# Minibinder design against an Imm26 family immunity protein

## The starting design

The target is an Imm26 family immunity protein from Bacillota, or possibly one domain of it, and the binder is a 65-residue minibinder with three helices. All structures and binding effects described here are computed, and none is measured.

Target sequence: MPKRIKYNIGDVFAMDLGNNIKGYGRILKIHEPTIFIELYKIDPKSEQTLATLADTESILSIWCSKNGITKGTWSIIGNIPVNDEFKLPDFWKMDAFNPNRIILVKGEHAFEVTERENSYEVPKEKIKDAQPYGIFGEEAVIIRYKFETKKQGLV

Starting binder sequence: MSEKIEEIFEIIYDLEQILIGGDVKEFKDVVKRLIKKLKKLLKEAGIKPSKSIKKLIKVLESKIN

Backbone model:
Amino acid sequence: MPKRIKYNIGDVFAMDLGNNIKGYGRILKIHEPTIFIELYKIDPKSEQTLATLADTESILSIWCSKNGITKGTWSIIGNIPVNDEFKLPDFWKMDAFNPNRIILVKGEHAFEVTERENSYEVPKEKIKDAQPYGIFGEEAVIIRYKFETKKQGLV
Amino acid sequence: MSEKIEEIFEIIYDLEQILIGGDVKEFKDVVKRLIKKLKKLLKEAGIKPSKSIKKLIKVLESKIN
């Protein structure tokens, strides 16, 4: 078996976004074989440290494959402890084949095939504070991170 | 075998999220590579793609023209 890189809640990691730009994230929750991560607002002109990241807001929080961590593609650079009172955000779900239909999924039900009582159709305006639903593969994490960074005018 | 299955799911996760959240044309080279790899892995594993996987591939291929 290939050697797996060990990881813990609160681990901070760096990602190569291309064009000499680094991204950063932190593991907030583990549900094997997936992890819930936050991705930090990018400063494209500077490399971040644990100290600077501790004061940086995140722009995206998603469930993803652990493979970026365990394969070593994303480098663990330290740990910032996660508050014991951390709660998952709500998630928005869009039907890939009917993008006008948007479903809000309540926080802790990301892995349960949704019961109707924990998800409901909403207007697009109501998902302002919700995060993308579903599991992201390693490449999709990078793509969405770059998209959200561009959308916010940060690069 | 289980590594292949995990890799197949990883690719499906990627393709689904690219379709939902991003401009497929902006990432068409990634999408083409992932579809090719998915088809190869499914064939090597002897797995017939489900209707939803076939539809996912079809929609993505139409968007990258």

Helix 1 makes most of the contact. The binder's Glu10 hydrogen-bonds to the target's Ser65 and Asn67, while its Asp14 and Gln17 bond to backbone where a target loop (residues 133–137) runs into a helix. From helix 2, Phe27 rests on the target's Ile143 and Arg33 forms a salt bridge with the target's Glu139. From helix 3, Lys55 and Val59 lie against the target's Phe97.

Each variant makes two replacements in the binder and is compared with its parent, the best design up to that point. Replacements are carried forward only when the variant becomes the new parent.

## Helix 1 and the helices beside it

Relative to the starting design, phenylalanine in place of Glu3 and isoleucine in place of Gly21 greatly weaken the predicted association. Glu3 has no lasting contact, and Gly21, at the far end of helix 1, only grazes the target's Arg144 and Phe147. The variant cannot be placed reliably on the target, so contacts cannot show which larger side chain is responsible.

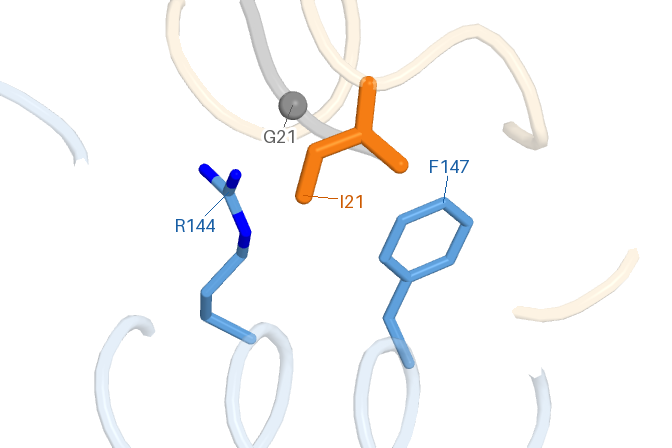
Isoleucine in place of Gly21 near the target's Arg144 and Phe147, with the old side chain gray, the new one orange and target residues blue. The close-ups each come from a single predicted structure, whose polar contacts are dashed; the text counts only contacts that most of the models share.

Leucine in place of Tyr13, with methionine in place of Gln17, likely disfavors complex formation strongly in the model. In the parent, Tyr13 lies against the target's Ile135, and Gln17 bonds to the backbone of the target's Tyr133. Methionine lacks the amide for that bond, which may contribute, though no dependable bound structure emerges.

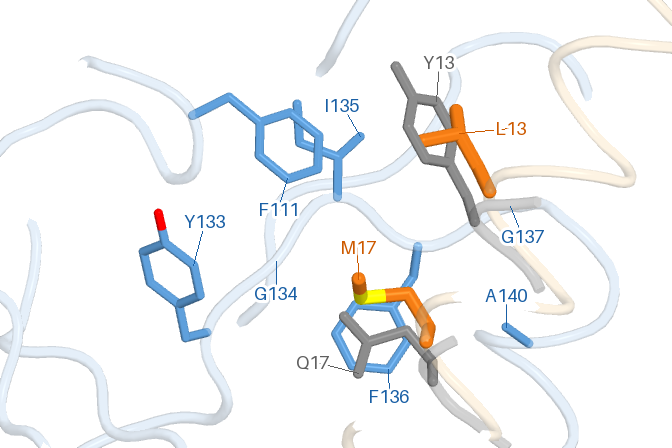
Leucine in place of Tyr13 and methionine in place of Gln17, with the target's Tyr133, Ile135 and Phe136.

For asparagine in place of Asp14 and threonine in place of Gln17, the model expects binding to fall sharply. Asp14 bonds to the target's backbone from Gly137 to Ala140, at the start of a helix, where exposed NH groups suit a negative charge. Asparagine keeps the shape without the charge, and threonine has less reach than glutamine. Either could explain why the variant has no clear placement.

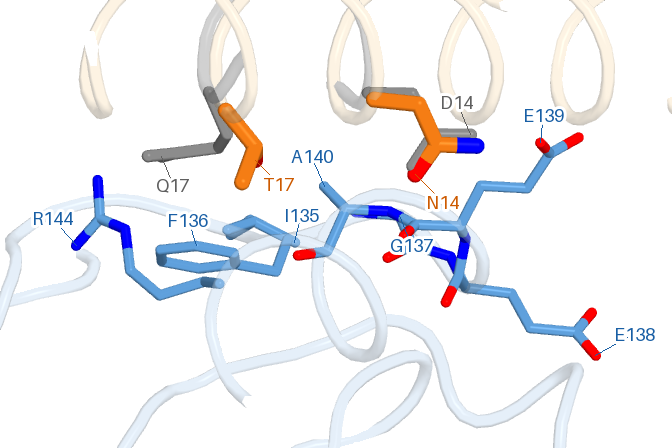
Asparagine in place of Asp14 and threonine in place of Gln17, laid onto the parent's pose beside target residues 135–140.

Methionine in place of Leu34, with arginine in place of Lys55, is computed to hurt binding badly. Leu34 only brushes the target's Glu139 from helix 2, and Lys55 leans on the target's Phe97 from helix 3. Both replacements are conservative, and the parent's contacts do not explain why the bound position becomes uncertain.

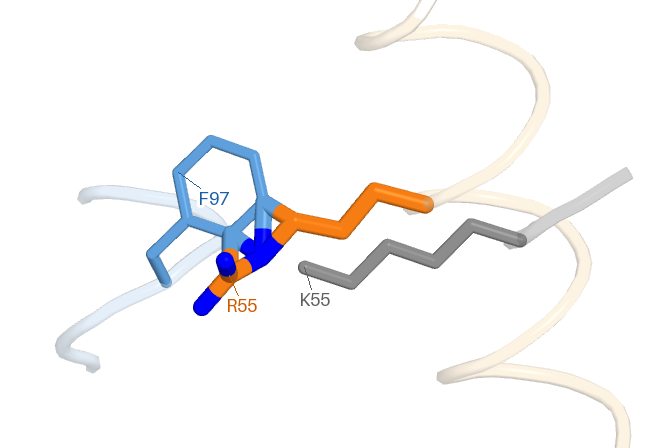
Arginine in place of Lys55, with the target's Phe97.

Phenylalanine in place of Tyr13, with asparagine in place of Arg33, probably impairs predicted binding severely. Phenylalanine keeps the ring that meets the target's Ile135, but short, neutral asparagine cannot form a salt bridge with the target's Glu139. That loss is a plausible cause, although the variant yields no trustworthy complex to inspect.

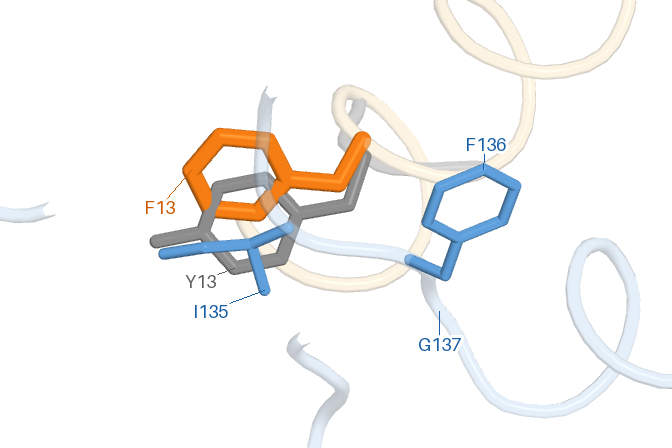
Phenylalanine in place of Tyr13, laid onto the parent's pose beside the target's Ile135, Phe136 and Gly137.

## Around the target's loop and helix

Per the model, aspartate in place of Glu7 and leucine in place of Gly21 probably enhance recognition greatly, and this variant becomes the parent. Glu7 has no stable partner, whereas Asp7 forms a salt bridge with the target's Lys71. Leu21 settles against the target's Arg144 and Phe147, covering surface that glycine hardly reaches. Leucine also suits a helix better than glycine or the β-branched isoleucine tried earlier, but the gain belongs to the pair.

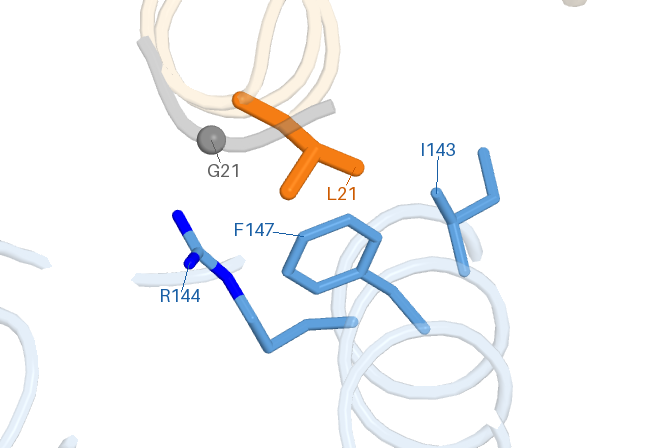
Leucine in place of Gly21, with the target's Ile143, Arg144 and Phe147.

Relative to this parent, alanine in place of Glu10 and methionine in place of Gln17 greatly weaken the modelled association. Alanine cannot make the bonds from Glu10 to the target's Ser65, Asn67 and Glu138 backbone, nor methionine the bond from Gln17 to the target's loop. Removing both polar groups at once may be why no reliable pose remains.

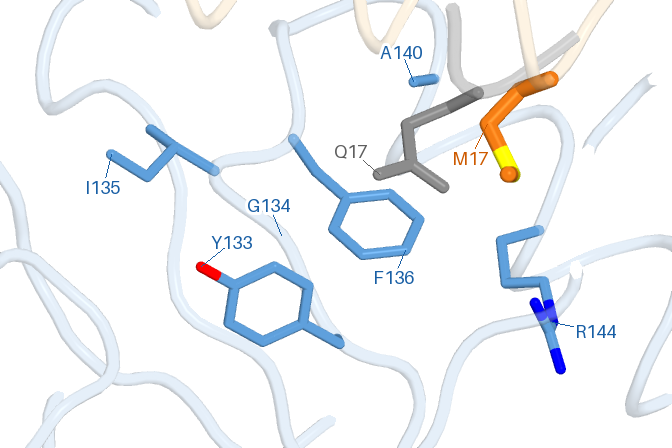
Methionine in place of Gln17, with the target's Tyr133, Phe136 and Ala140.

Aspartate in place of Glu10, with valine in place of Phe27, likely favors complex formation in the model, and both are carried forward. The shorter Asp10 still bonds to the target's Ser65 and Glu138 backbone, while the bond to the target's Asn67 passes to the binder's Asp7. Val27 meets the target's Ile143 as phenylalanine does, and the binder's Tyr13 gains contact with the target's Phe136. Smaller side chains may let the binder seat better, though neither is tested alone.

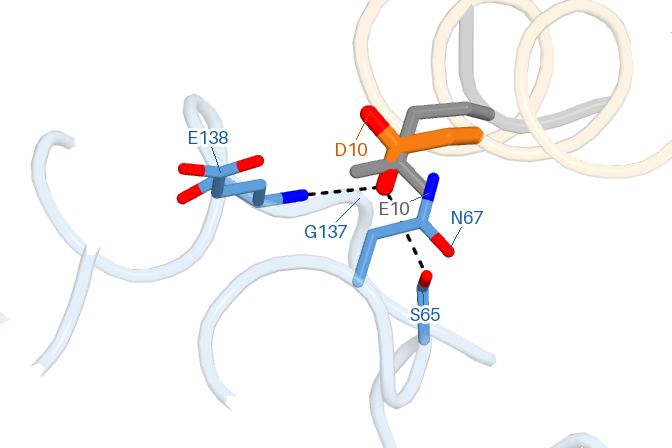
Aspartate in place of Glu10, with the target's Ser65, Asn67, Gly137 and Glu138.

For isoleucine in place of Gln17 and valine in place of Leu21, the model expects binding to drop steeply. Ile17 lies along the target's loop but gives up the bonds to its Tyr133 and Ile135 backbone. Val21 leaves the target's Phe147 for its Trp92, Lys93 and Pro132, keeping a backbone bond to its Arg144. This end of helix 1 appears to shift, and the new contacts seem not to repay those lost.

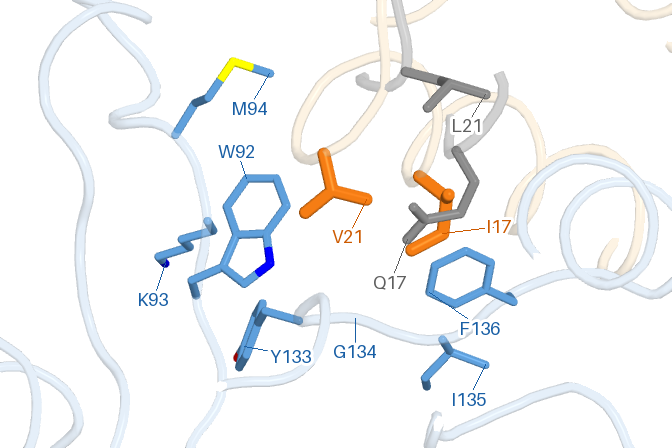
Isoleucine in place of Gln17 and valine in place of Leu21, with target residues 92–94 and 133–136.

Glycine in place of Tyr13, with valine in place of Ile20, is computed to neither help nor hurt binding appreciably, so the parent stays. Gly13 only skims the target's Ile135 and Phe136, and Val20 loses a faint contact with the target's Met94. The binder's Phe9 now meets the target's Pro33, Thr34 and Ile135, perhaps making up for the missing ring.

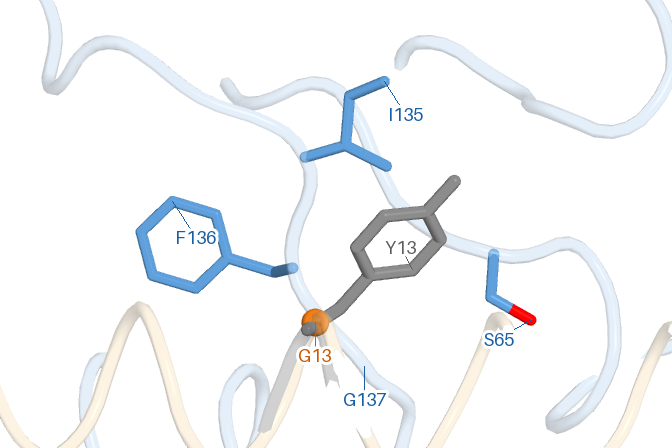
Glycine in place of Tyr13, with the target's Ser65, Ile135 and Phe136.

Serine in place of Leu21, with tyrosine in place of Arg33, probably impairs predicted binding heavily. Neither new residue holds a contact with the target. The variant thus loses both the nonpolar cover over the target's Arg144 and Phe147 and the salt bridge to its Glu139, and either loss could matter.

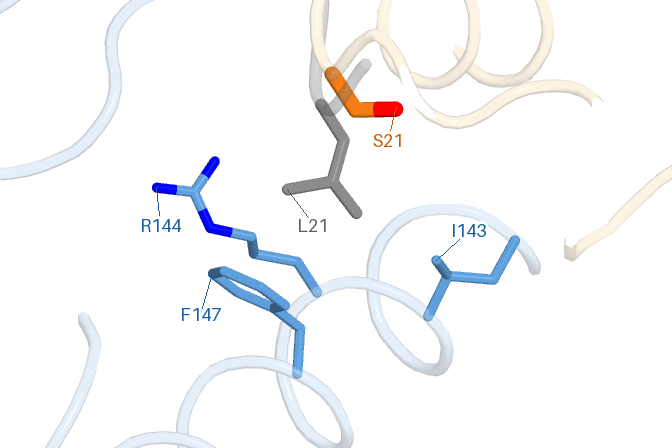
Serine in place of Leu21, with the target's Ile143, Arg144 and Phe147.

Per the model, leucine in place of Val27 and methionine in place of Leu34 probably leave recognition about the same, and neither is kept. Leu27 still meets the target's Ile143, and Met34 its Glu139, so these helix 2 positions seem to accept similar nonpolar side chains. This casts some suspicion on Arg55 in the earlier Met34 variant, although the parents differ.

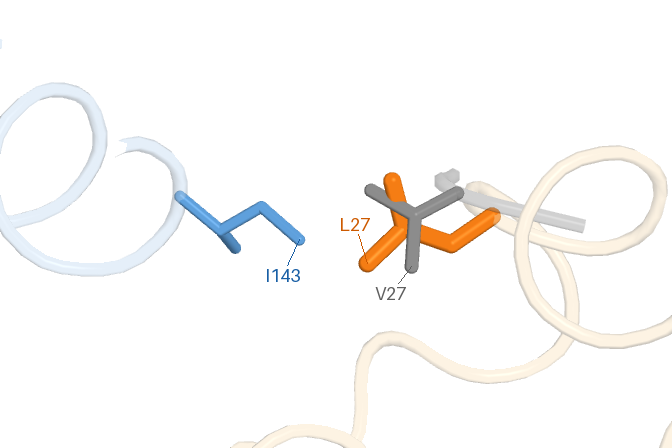
Leucine in place of Val27, with the target's Ile143.

Relative to the parent, isoleucine in place of Asp14 and glycine in place of Leu21 greatly weaken the predicted association. Isoleucine offers no hydrogen bond to the start of the target's helix, and glycine has no side chain for the target's Arg144 and Phe147. The binder's position becomes uncertain, consistent with losing both holds.

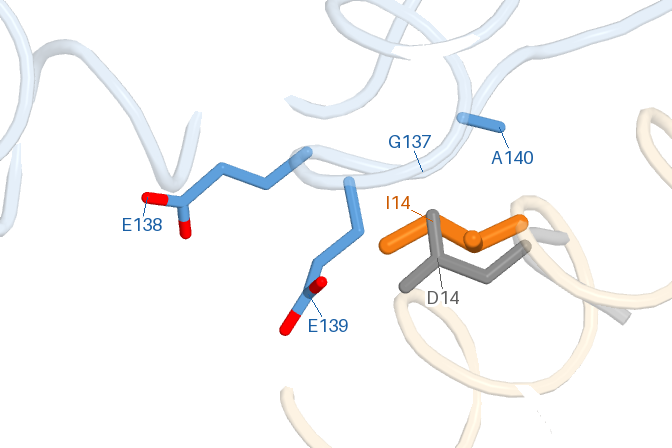
Isoleucine in place of Asp14, laid onto the parent's pose beside target residues 137–140.

Asparagine in place of Asp14, with leucine in place of Gln17, likely disfavors complex formation strongly, as modelled. The pair removes the charge facing the target's helix and the amide that bonds to its loop, and no credible complex results. Both Asn14 variants fare poorly, but both also replace Gln17, so the charge is never tested alone.

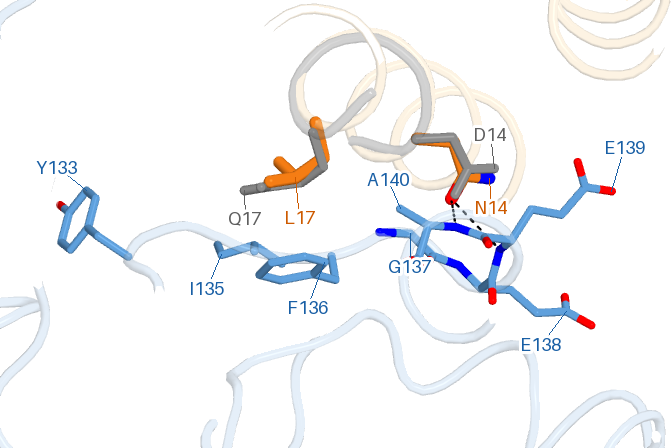
Asparagine in place of Asp14 and leucine in place of Gln17, with the target's Tyr133 and residues 135–140.

## The start and middle of helix 1

For aspartate in place of Glu6 and asparagine in place of Tyr13, the model expects binding to fall. In this parent, Glu6 forms a salt bridge with the target's Arg4. The shorter Asp6 loses it and only grazes the target's Asn67, while Asn13 keeps contact with the target's Ile135 but not its Phe136. The binder's Asp10 also trades the target's Ser65 for Asn67. Since position 13 can accept even glycine, the changes around position 6 are a reasonable suspect.

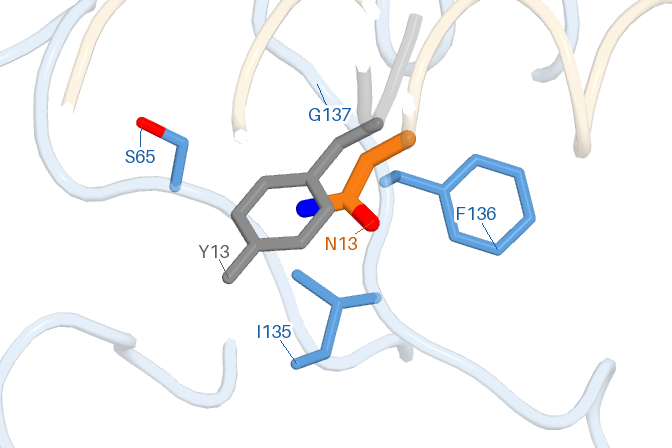
Asparagine in place of Tyr13, with the target's Ser65, Ile135 and Phe136.

Lysine in place of both Glu6 and Arg33 is computed to hurt binding. Lys6 gives up the salt bridge to the target's Arg4 and brings a positive charge near its Lys66. Lys33 keeps arginine's charge but does not hold the target's Glu139, suggesting that reach or shape also counts there.

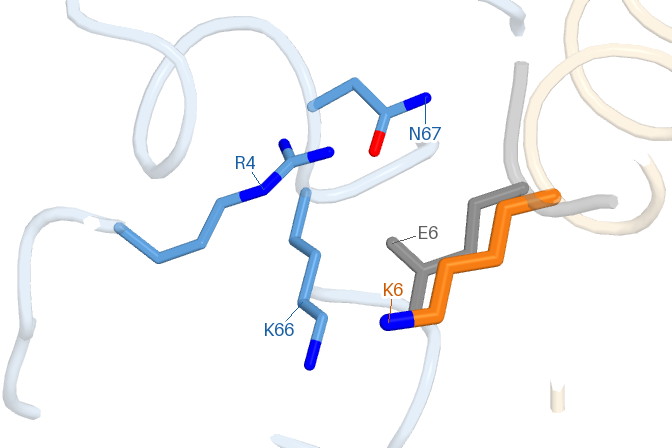
Lysine in place of Glu6, with the target's Arg4, Lys66 and Asn67.

Methionine in place of Tyr13, with valine in place of Gln17, probably makes little difference to predicted binding, and the parent stays. Met13 lies against the target's Ser65 and Ile135. Val17 meets the target's Gly134 and Phe136 without glutamine's backbone bonds, and the binder's Ile20 reaches the target's Tyr133. Those bonds are therefore not indispensable, and nonpolar contact may compensate in this combination.

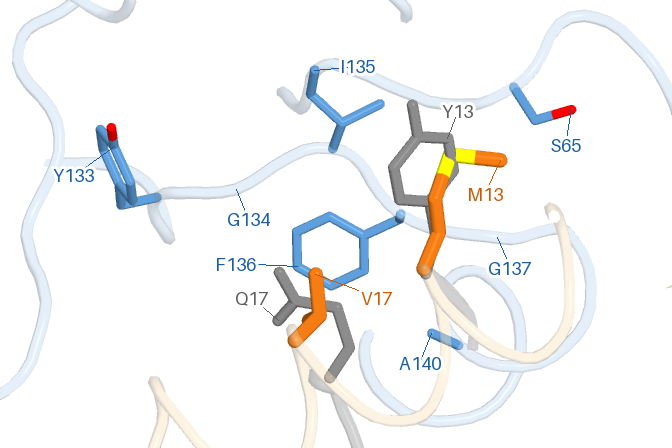
Methionine in place of Tyr13 and valine in place of Gln17, with the target's Ser65 and residues 133–137.

Per the model, tyrosine in place of Asp14 and methionine in place of Leu21 probably impair recognition severely. Methionine could in principle cover the target's Phe147 as leucine does, whereas a bulky, neutral ring is a poor substitute for a carboxylate held against backbone. Tyr14 is the likelier cause, though the variant's placement is too uncertain to confirm it.

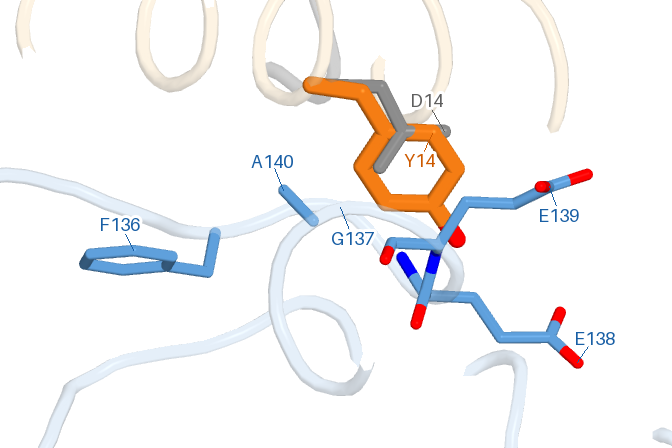
Tyrosine in place of Asp14, laid onto the parent's pose beside target residues 136–140.

Relative to the parent, glutamine in place of Glu3 and tryptophan in place of Glu6 strengthen the predicted association, and both are kept. The two glutamates' salt bridges with the target's Arg4 disappear, as does that between the binder's Asp7 and the target's Lys71. Gln3 still rests on Arg4 and bonds to the target's Asn67. Trp6 spreads over the target's Pro33, Thr34 and Ser65, hydrogen-bonding to the serine. Together, the added surface and bonds appear to outweigh the lost charge pairs.

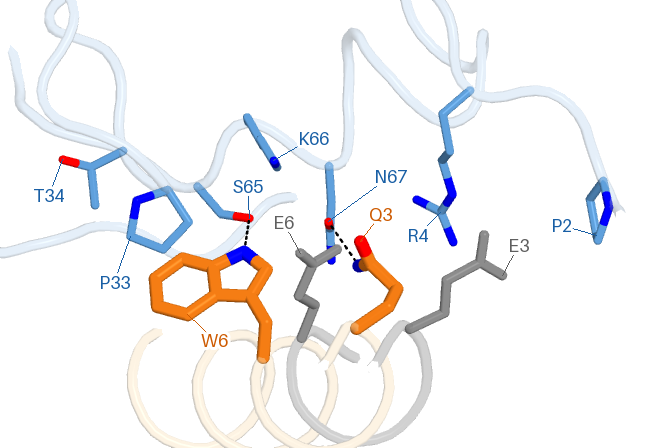
Glutamine in place of Glu3 and tryptophan in place of Glu6, with the target's Arg4, Pro33, Thr34, Ser65 and Asn67.

## What the target wants

The best design overall differs from the start by Gln3, Trp6, Asp7, Asp10, Leu21 and Val27. Its interface is modelled with confidence, and its predicted binding is far better than the starting design's.

Final binder sequence: MSQKIWDIFDIIYDLEQILILGDVKEVKDVVKRLIKKLKKLLKEAGIKPSKSIKKLIKVLESKIN

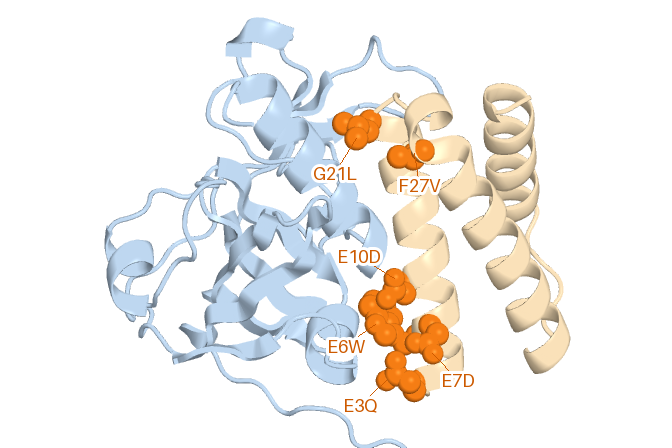
The final complex, with the target pale blue, the binder pale orange and side chains that differ from the start as orange spheres.

The predictions favor a binder whose first helix carries the interface, with aspartate at position 14 against the start of the target's helix. Every variant that replaces it fares far worse. They also favor a carboxylate at position 10 beside the target's Ser65, Asn67 and Glu138 backbone, with aspartate in the best design. Glutamine is the safest choice at position 17, although valine is tolerated alongside Met13.

At one end of helix 1, the predictions favor leucine at position 21 against the target's Arg144 and Phe147. At the other, they favor tryptophan at position 6 over the target's Pro33, Thr34 and Ser65, with Gln3 and Asp7 bonding to its Asn67. On helix 2, they favor Arg33 opposite the target's Glu139 and a modest nonpolar residue at position 27 against its Ile143. Position 13 appears more forgiving.

The changes to avoid, on these predictions, are neutral or bulky residues at position 14, small or β-branched residues at 21, lysine at 6 and loss of Arg33. Because all replacements come in pairs, each preference is an inference from combinations.